# Designing a nanobody against CyaY

The target is the iron donor protein CyaY from Pajaroellobacter abortibovis.

Target sequence: MGRDMESIIYDRRVEDVFRRLDKGLEKVDCSLVDYNREEDVVKMTFRNGKQCVLNTRRAASQIWLAARAKGWHFSYDEASGQWIDGKHGRMELFSTIASIVQEESGLVLQWGE

Starting nanobody, numbered sequentially along the chain: QVQLVESGGGLVQAGGSLRLSCAASGRLFSNTWTGWFRQAPGKERDIVAAIINSGGSTYYADSVKGRFTISRDNAKNTVYLQMNSLKPEDTAVYYCNATRRDEETGERTNSWGQGTQVTVSS

This is the structural model for those sequences.
């Protein structure tokens, strides 16, 4: 039997996240941000050796993000159409990644559509 | 437990329209997705469209985008699938499904209807 309705929708939404990350980082100088993507994991390594790691958590329908001092648990917010971590004042996934990248590398990311 | 009853299937010519209904009996939580899967002979059951019980989010399979519209009527506890511009390839048994994940435990529950036949002739 196939996967349930929620799992299919989650997987499609994660694919959209990965596509947007790929597009936003495809032309970045790899000496500033070394971007590596595997099936369920995205790693960004900065010149100072620090990392930003994104993991999928299919059982919880979440995306987890870790930068060395903090962790975020993003859930898809149906009203806004955004991935939101409510524990940190409703931080949005892509703006959170952009903030980490700017802090660690000085680069200002331009997210696509 | 939620019981689901589909209606609105039938025989229609290509290019025609049908409207499926899925009436739910019992409690639907706000984080429940309700919608349809379909199964053509010899094929696996495949998602068609879904709508969340609260918030208005929808999902459509690529093969039906622009032709099918899912909606809900909270007063009647019913979800509708408006199927326009029907093609012979849409011929299948359409099953209503409600899926919920418990946010605390992670457990998933599924409720299925008995299915309604849609046949599109050329």
């Amino acid at each position: 039997m196939g996967r349930d309705m929620e799992s299919i929708i989650y997987d499609r939404r994660v694919e959209d996240v990965f596509r947007r990350l790929d597009k936003g980082l495809e032309k970045v100088d790899c000496s500033l941000v070394d971007y590596n993507r595997e099936e369920d994991v995205v790693k960004m390594t900065f010149r100072n050796g620090k990392q930003c790691v994104l993991n999928t958590r299919r059982a919880a329908s979440q995306i987890w993000l870790a930068a060395r001092a903090k962790g975020w648990h993003f859930s898809y917010d149906e009203a806004s159409g955004q991935w939101i971590d409510g524990k940190h004042g409703r931080m949005e996934l892509f703006s959170t990644i952009a903030s980490i990248v700017q802090e660690e590398s000085g680069l200002v990311l331009q997210w696509g559509e | 437990q939620v019981q689901l009853v589909e209606s609105g299937g039938g025989l229609v010519q290509a290019g025609g329209s049908l409207r499926l209904s899925c009436a739910a009996s019992g409690r639907l939580f706000s984080n429940t997705w309700t919608g349809w899967f379909r199964q053509a002979p010899g094929k696996e059951r495949d998602i068609v469209a879904a709508i969340i019980n609260s918030g208005g989010s929808t999902y459509y399979a690529d093969s039906v985008k622009g032709r099918f519209t899912i909606s809900r009527d909270n007063a009647k506890n019913t979800v509708y699938l408006q199927m326009n511009s029907l093609k012979p390839e849409d011929t299948a048994v359409y099953y209503c499904n409600a899926t919920r994940r418990d946010e605390e435990t992670g457990e998933r529950t599924n409720s299925w209807g008995q299915g309604t036949q849609v046949t599109v002739s050329s």

All structures here are models, and every effect on binding is predicted from them rather than measured.

## 1. Can lysine stand in for R101?

The nanobody's R101, in CDR3, forms a salt bridge with target E6 and hydrogen bonds to target S61 and the A60 backbone. With R101K, computed binding is essentially unchanged. The lysine holds no lasting contact, and binder S57 loses its hydrogen bond to target E78, so these interactions appear dispensable.

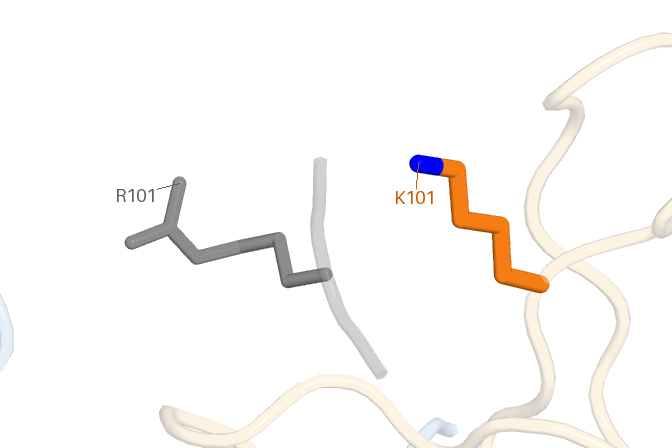
R101K, with the old binder laid onto the new pose and no target residue near enough to draw; close-ups show old side chains in gray, new ones in orange and target residues in blue. The close-ups each come from a single predicted structure, whose polar contacts are dashed; only those that persist from model to model count as bonds in the text.

## 2. What do S57Y, Y59N and R101P do together?

In CDR2, S57 hydrogen-bonds to target E78, while Y59 lies against target I9 and R12 and hydrogen-bonds to the latter. R101 reaches target E6, A60 and S61. The combination is predicted to destabilize the complex greatly. No reliable pose emerges, and the blame cannot be assigned to one replacement.

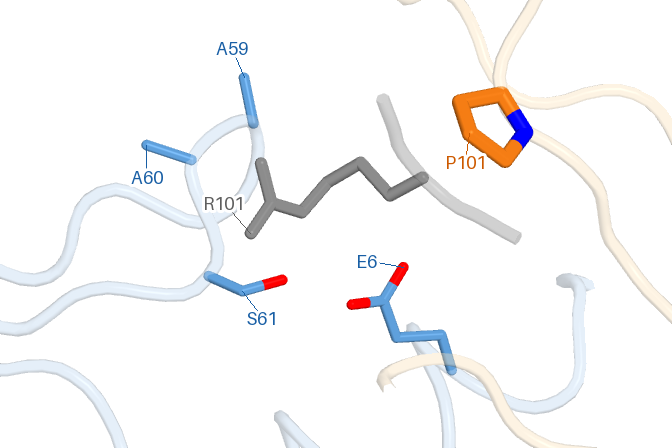
R101P, with the variant laid onto the earlier pose, beside target E6, A59, A60 and S61.

## 3. How does N110D fare in CDR3?

The binder's N110 only grazes target D4. Replacing it with aspartate is computed to be unfavorable. The model cannot place this variant with confidence, but repulsion between neighboring acidic side chains is a plausible cause.

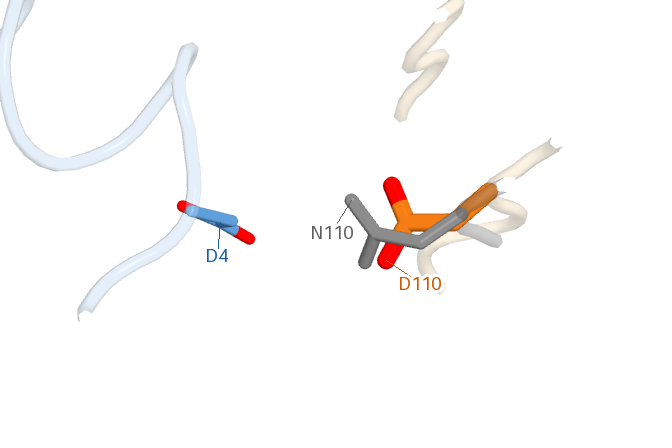
N110D beside target D4.

## 4. What happens with S57L alone?

Binder S57 rests against target E78 and hydrogen-bonds to it. With leucine, computed binding goes down sharply. The pose is uncertain; a bulky, nonpolar group may fit poorly beside this charged loop residue.

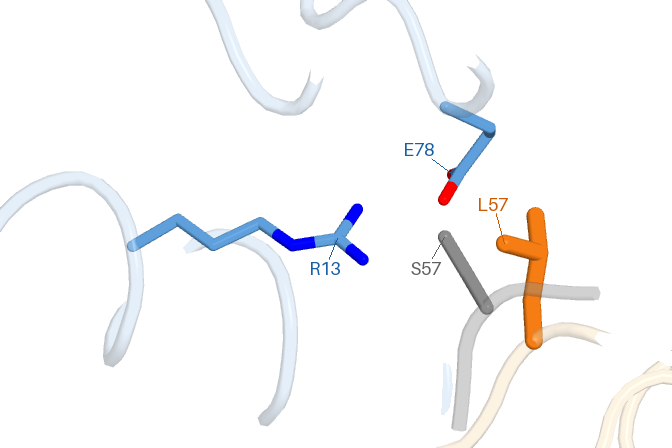
S57L near target R13 and E78.

## 5. What does A50V do beside target M5?

The methyl group of A50, in CDR2, sits against this methionine. Valine is predicted to destabilize the complex. No dependable pose is found, though its branched side chain could be taking space that M5 needs.

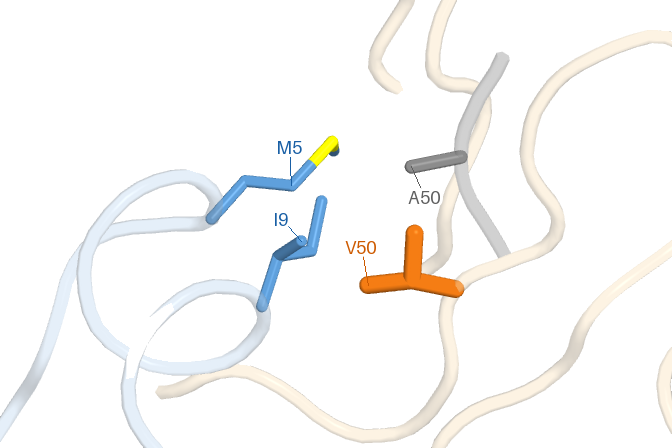
A50V near target M5 and I9.

## 6. How does G35L affect the same region?

G35, in CDR1, lightly brushes target M5. Leucine here is computed to be strongly unfavorable. The binding arrangement is unresolved, but glycine's lack of a side chain may be what leaves room for the methionine.

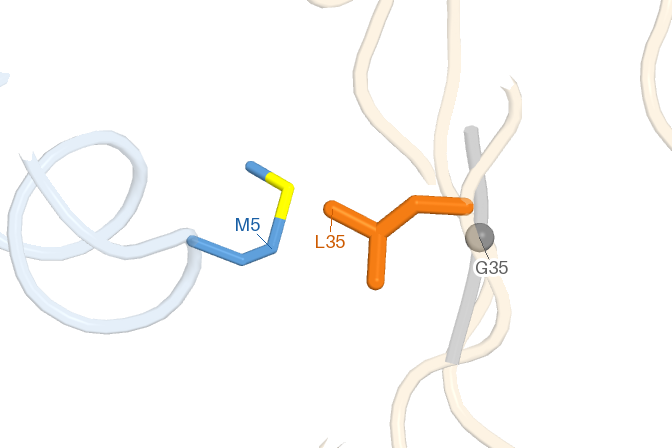
G35L beside target M5.

## 7. Can histidine take over from R108?

R108, in CDR3, forms salt bridges with target D4 and E6 and a hydrogen bond to the target's R58 backbone. Computed binding goes down with R108H. There is no trustworthy pose, but histidine is shorter and mostly neutral, so it probably serves these acids less well.

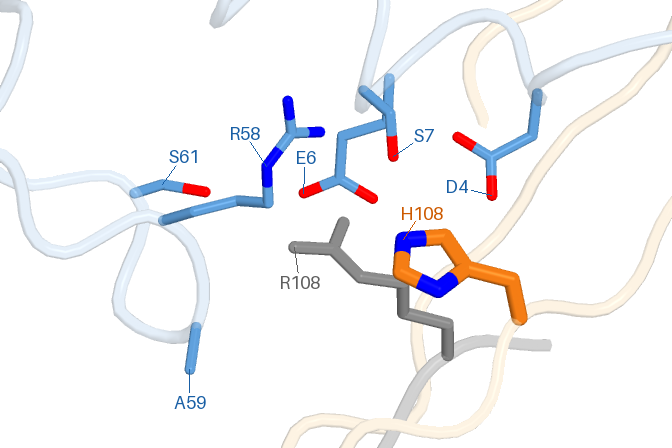
R108H among target D4, E6, S7, R58, A59 and S61.

## 8. What follows when Y59F removes a hydroxyl?

The binder's Y59 lies against target I9 and R12, with a hydrogen bond to R12. Phenylalanine is computed to be favorable, and this variant becomes the parent. The ring keeps both neighbors without the hydrogen bond. Perhaps the hydroxyl costs more to withdraw from water than its bonding repays.

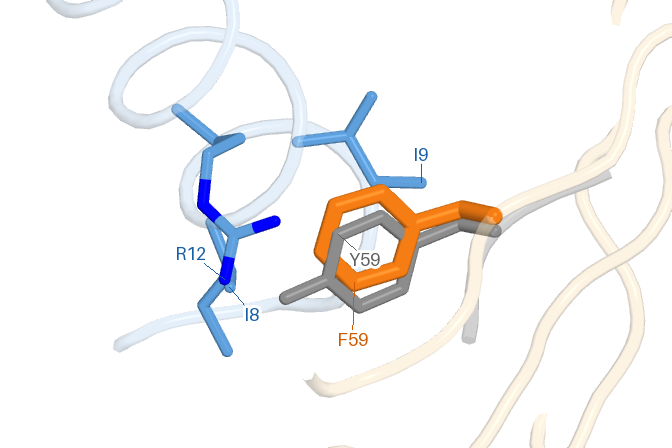
Y59F near target I8, I9 and R12.

## 9. What does S57G change at target E78?

In this parent, S57 touches E78 and hydrogen-bonds to it, including its backbone. Computed binding goes up with glycine, which is carried forward.

G57 hardly meets E78, but contacts shift elsewhere. The backbone of binder T58 gains a hydrogen bond to target R13, and framework D46 replaces D62 as the salt-bridge partner of target R12. Binder T99 and R101 ease away from target D4 and E6, respectively. Glycine's small size and flexibility may let CDR2 settle closer to the target helix.

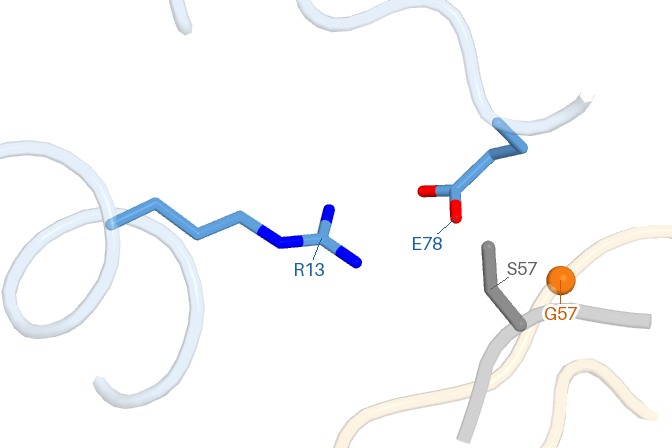
S57G near target R13 and E78.

## 10. How does F59Y behave alongside G57?

Binder F59 contacts target I9 and R12. Restoring tyrosine is predicted to destabilize the complex. The ring keeps those contacts, but its hydroxyl makes no hydrogen bond to the target, which may be the cost. Binder T58 also loses its bond to target R13, while binder T99 gains one to the target's M5 backbone and binder N110 meets target D4.

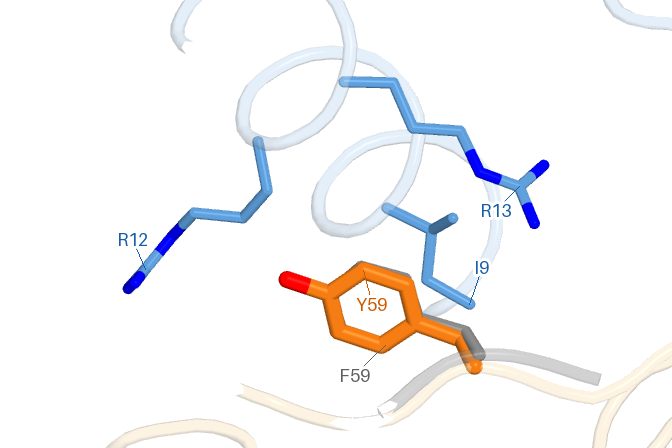
F59Y near target I9, R12 and R13.

## 11. Does S54N make a difference?

S54, in CDR2, has no persistent contact with the target. Asparagine is computed to be about neutral, so the parent stays. N54 makes no lasting contact either, which probably explains the tolerance.

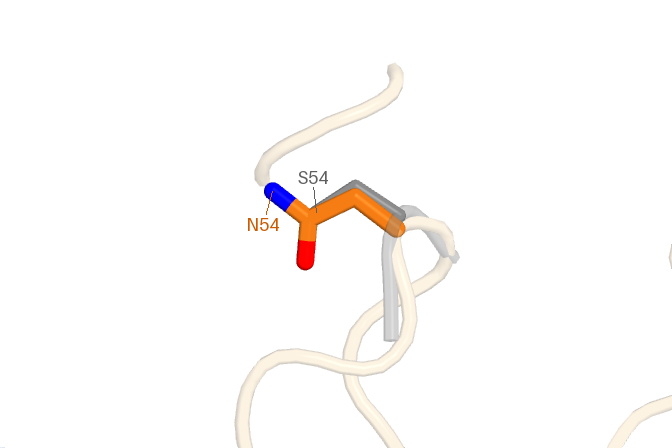
S54N, with no target residue close enough to draw.

## 12. What about isoleucine at position 35?

The parent's G35 just reaches target M5. With G35I, computed binding goes down steeply. The pose is unreliable, but as with leucine, crowding of M5 is a reasonable explanation.

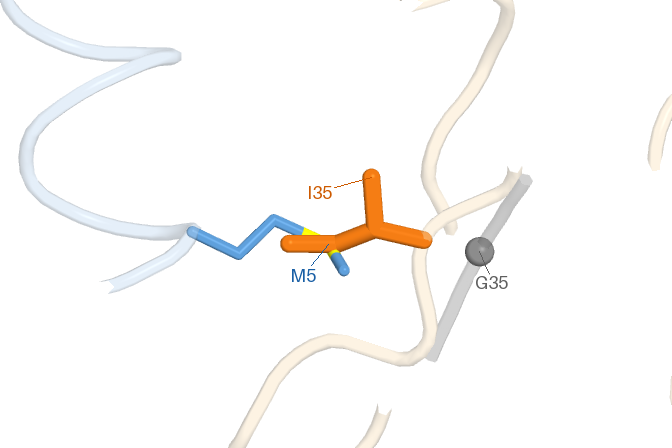
G35I, with the variant laid onto the earlier pose, beside target M5.

## 13. How do G56A, R100Y and R108K combine?

In the parent, G56 in CDR2 skims target E78. In CDR3, R100 has no stable target contact, and R108 now only grazes target E6. The trio is predicted to stabilize the complex, and all three replacements pass to the new parent.

K108 lies against target D4 and forms salt bridges with D4 and E6, whereas A56 remains marginal and Y100 stays off the target. Charge pairing is an appealing explanation, but no variant isolates the lysine's contribution.

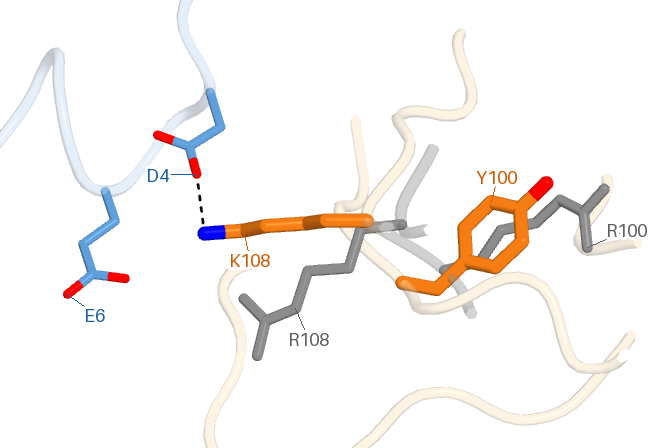
R108K and R100Y, shown with target D4 and E6.

## 14. What does F59Y do in this parent?

Binder F59 still rests on target I9 and R12. Tyrosine is again computed to be unfavorable. It retains both contacts without a hydrogen bond, and binder T99 gains contact with target D4. This time the bond from binder T58 to target R13 survives, making the hydroxyl itself the likelier liability.

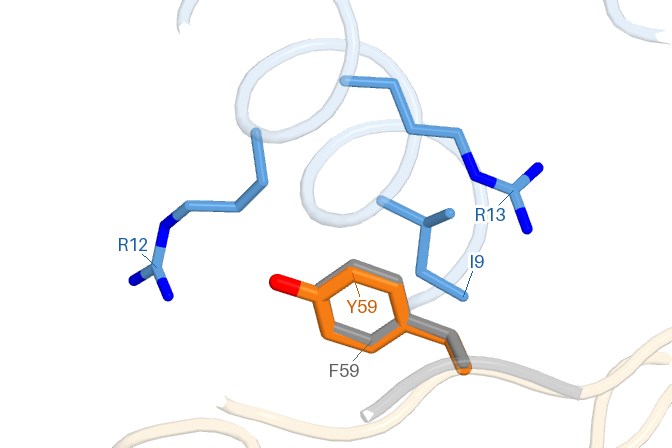
F59Y alongside target I9, R12 and R13.

## 15. How does the unbranched side chain of G35M fare?

Binder G35 remains at the edge of target M5. Methionine is predicted to destabilize the complex severely, and no credible pose results. With leucine, isoleucine and methionine all behaving alike, the problem is probably bulk rather than shape.

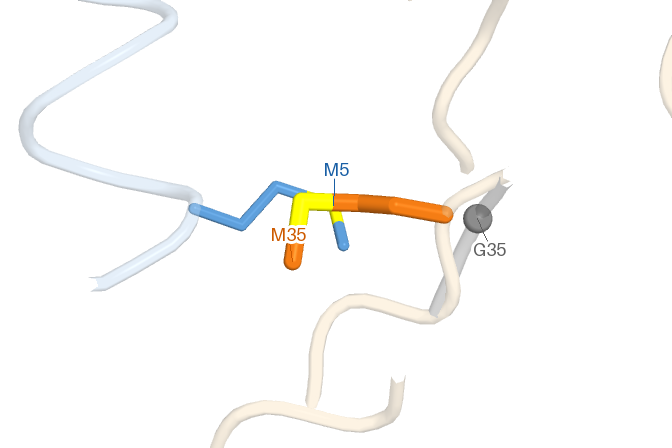
G35M, with the variant laid onto the earlier pose, next to target M5.

## 16. What comes of A50V, N97Q and T99S?

Binder A50 and N97, the latter in CDR3, both press against target M5, while T99 brushes target D4 and M5. Together the replacements are computed to be highly unfavorable. The pose is undetermined. Valine and glutamine may both crowd M5, but only A50V has been tested alone, in an earlier parent.

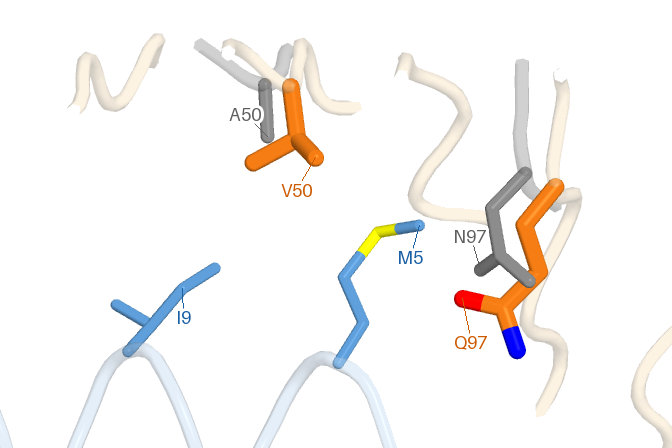
A50V and N97Q near target M5 and I9.

## 17. What if G57S, F59Y and K108R restore three starting residues?

Binder G57 skims target E78, F59 contacts target I9 and R12, and K108 pairs with target D4 and E6. Computed binding goes down by a large margin, so the parent is kept.

S57 and Y59 regain their hydrogen bonds to target E78 and R12. R108 pairs with E6 and hydrogen-bonds to target S61 and the backbone of target R58 and A59. However, the salt bridge to D4 and the bond from binder T58 to target R13 disappear. The result agrees with the separate comparisons at 57 and 59, and suggests that extra hydrogen bonds need not mean a better fit.

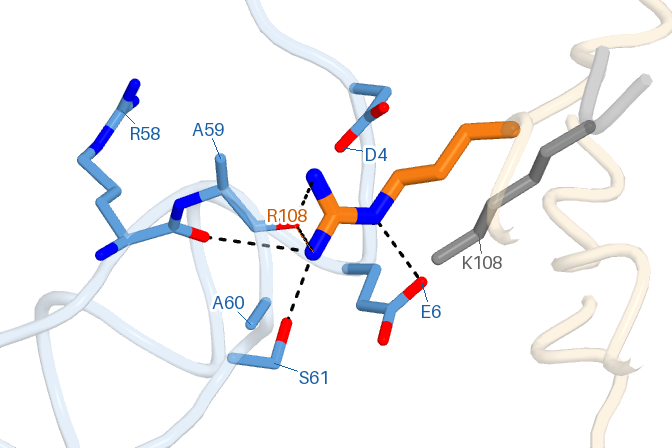
K108R, with the old binder laid onto the new pose, among target D4, E6, R58, A59, A60 and S61.

## What the predictions favor

The best design is variant 13, carrying G56A, S57G, Y59F, R100Y and R108K. Its computed binding is far stronger than the starting nanobody's, and its interface is modelled with confidence.

Final sequence: QVQLVESGGGLVQAGGSLRLSCAASGRLFSNTWTGWFRQAPGKERDIVAAIINSGAGTFYADSVKGRFTISRDNAKNTVYLQMNSLKPEDTAVYYCNATYRDEETGEKTNSWGQGTQVTVSS

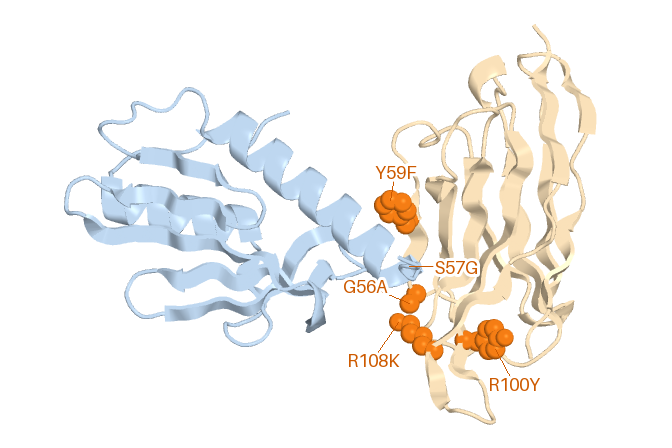
The final complex, with the target in pale blue, the binder in pale orange and side chains that differ from the start as orange spheres.

The predictions favor a largely nonpolar surface around the target's helical M5, I8 and I9. Binder W33, F37, I47, A50 and N97 provide this cradle, although the first three were never varied. Small residues at 35 and 50 appear to leave room for M5, and phenylalanine is preferred to tyrosine at 59, against target I9 and R12.

Around that core, glycine is favored at binder 57, with the T58 backbone bonding to target R13, D46 pairing with target R12, and I52 and W33 touching target E78. Target D4 and E6 appear to suit a long, positive side chain at 108, with lysine selected as part of a combination. Binder positions 54 and 101 tolerate the conservative replacements tried.

The predictions argue against added bulk at binder 35, 50 or 57, a hydroxyl on the ring at 59, histidine at 108, and a negative charge at 110 beside target D4.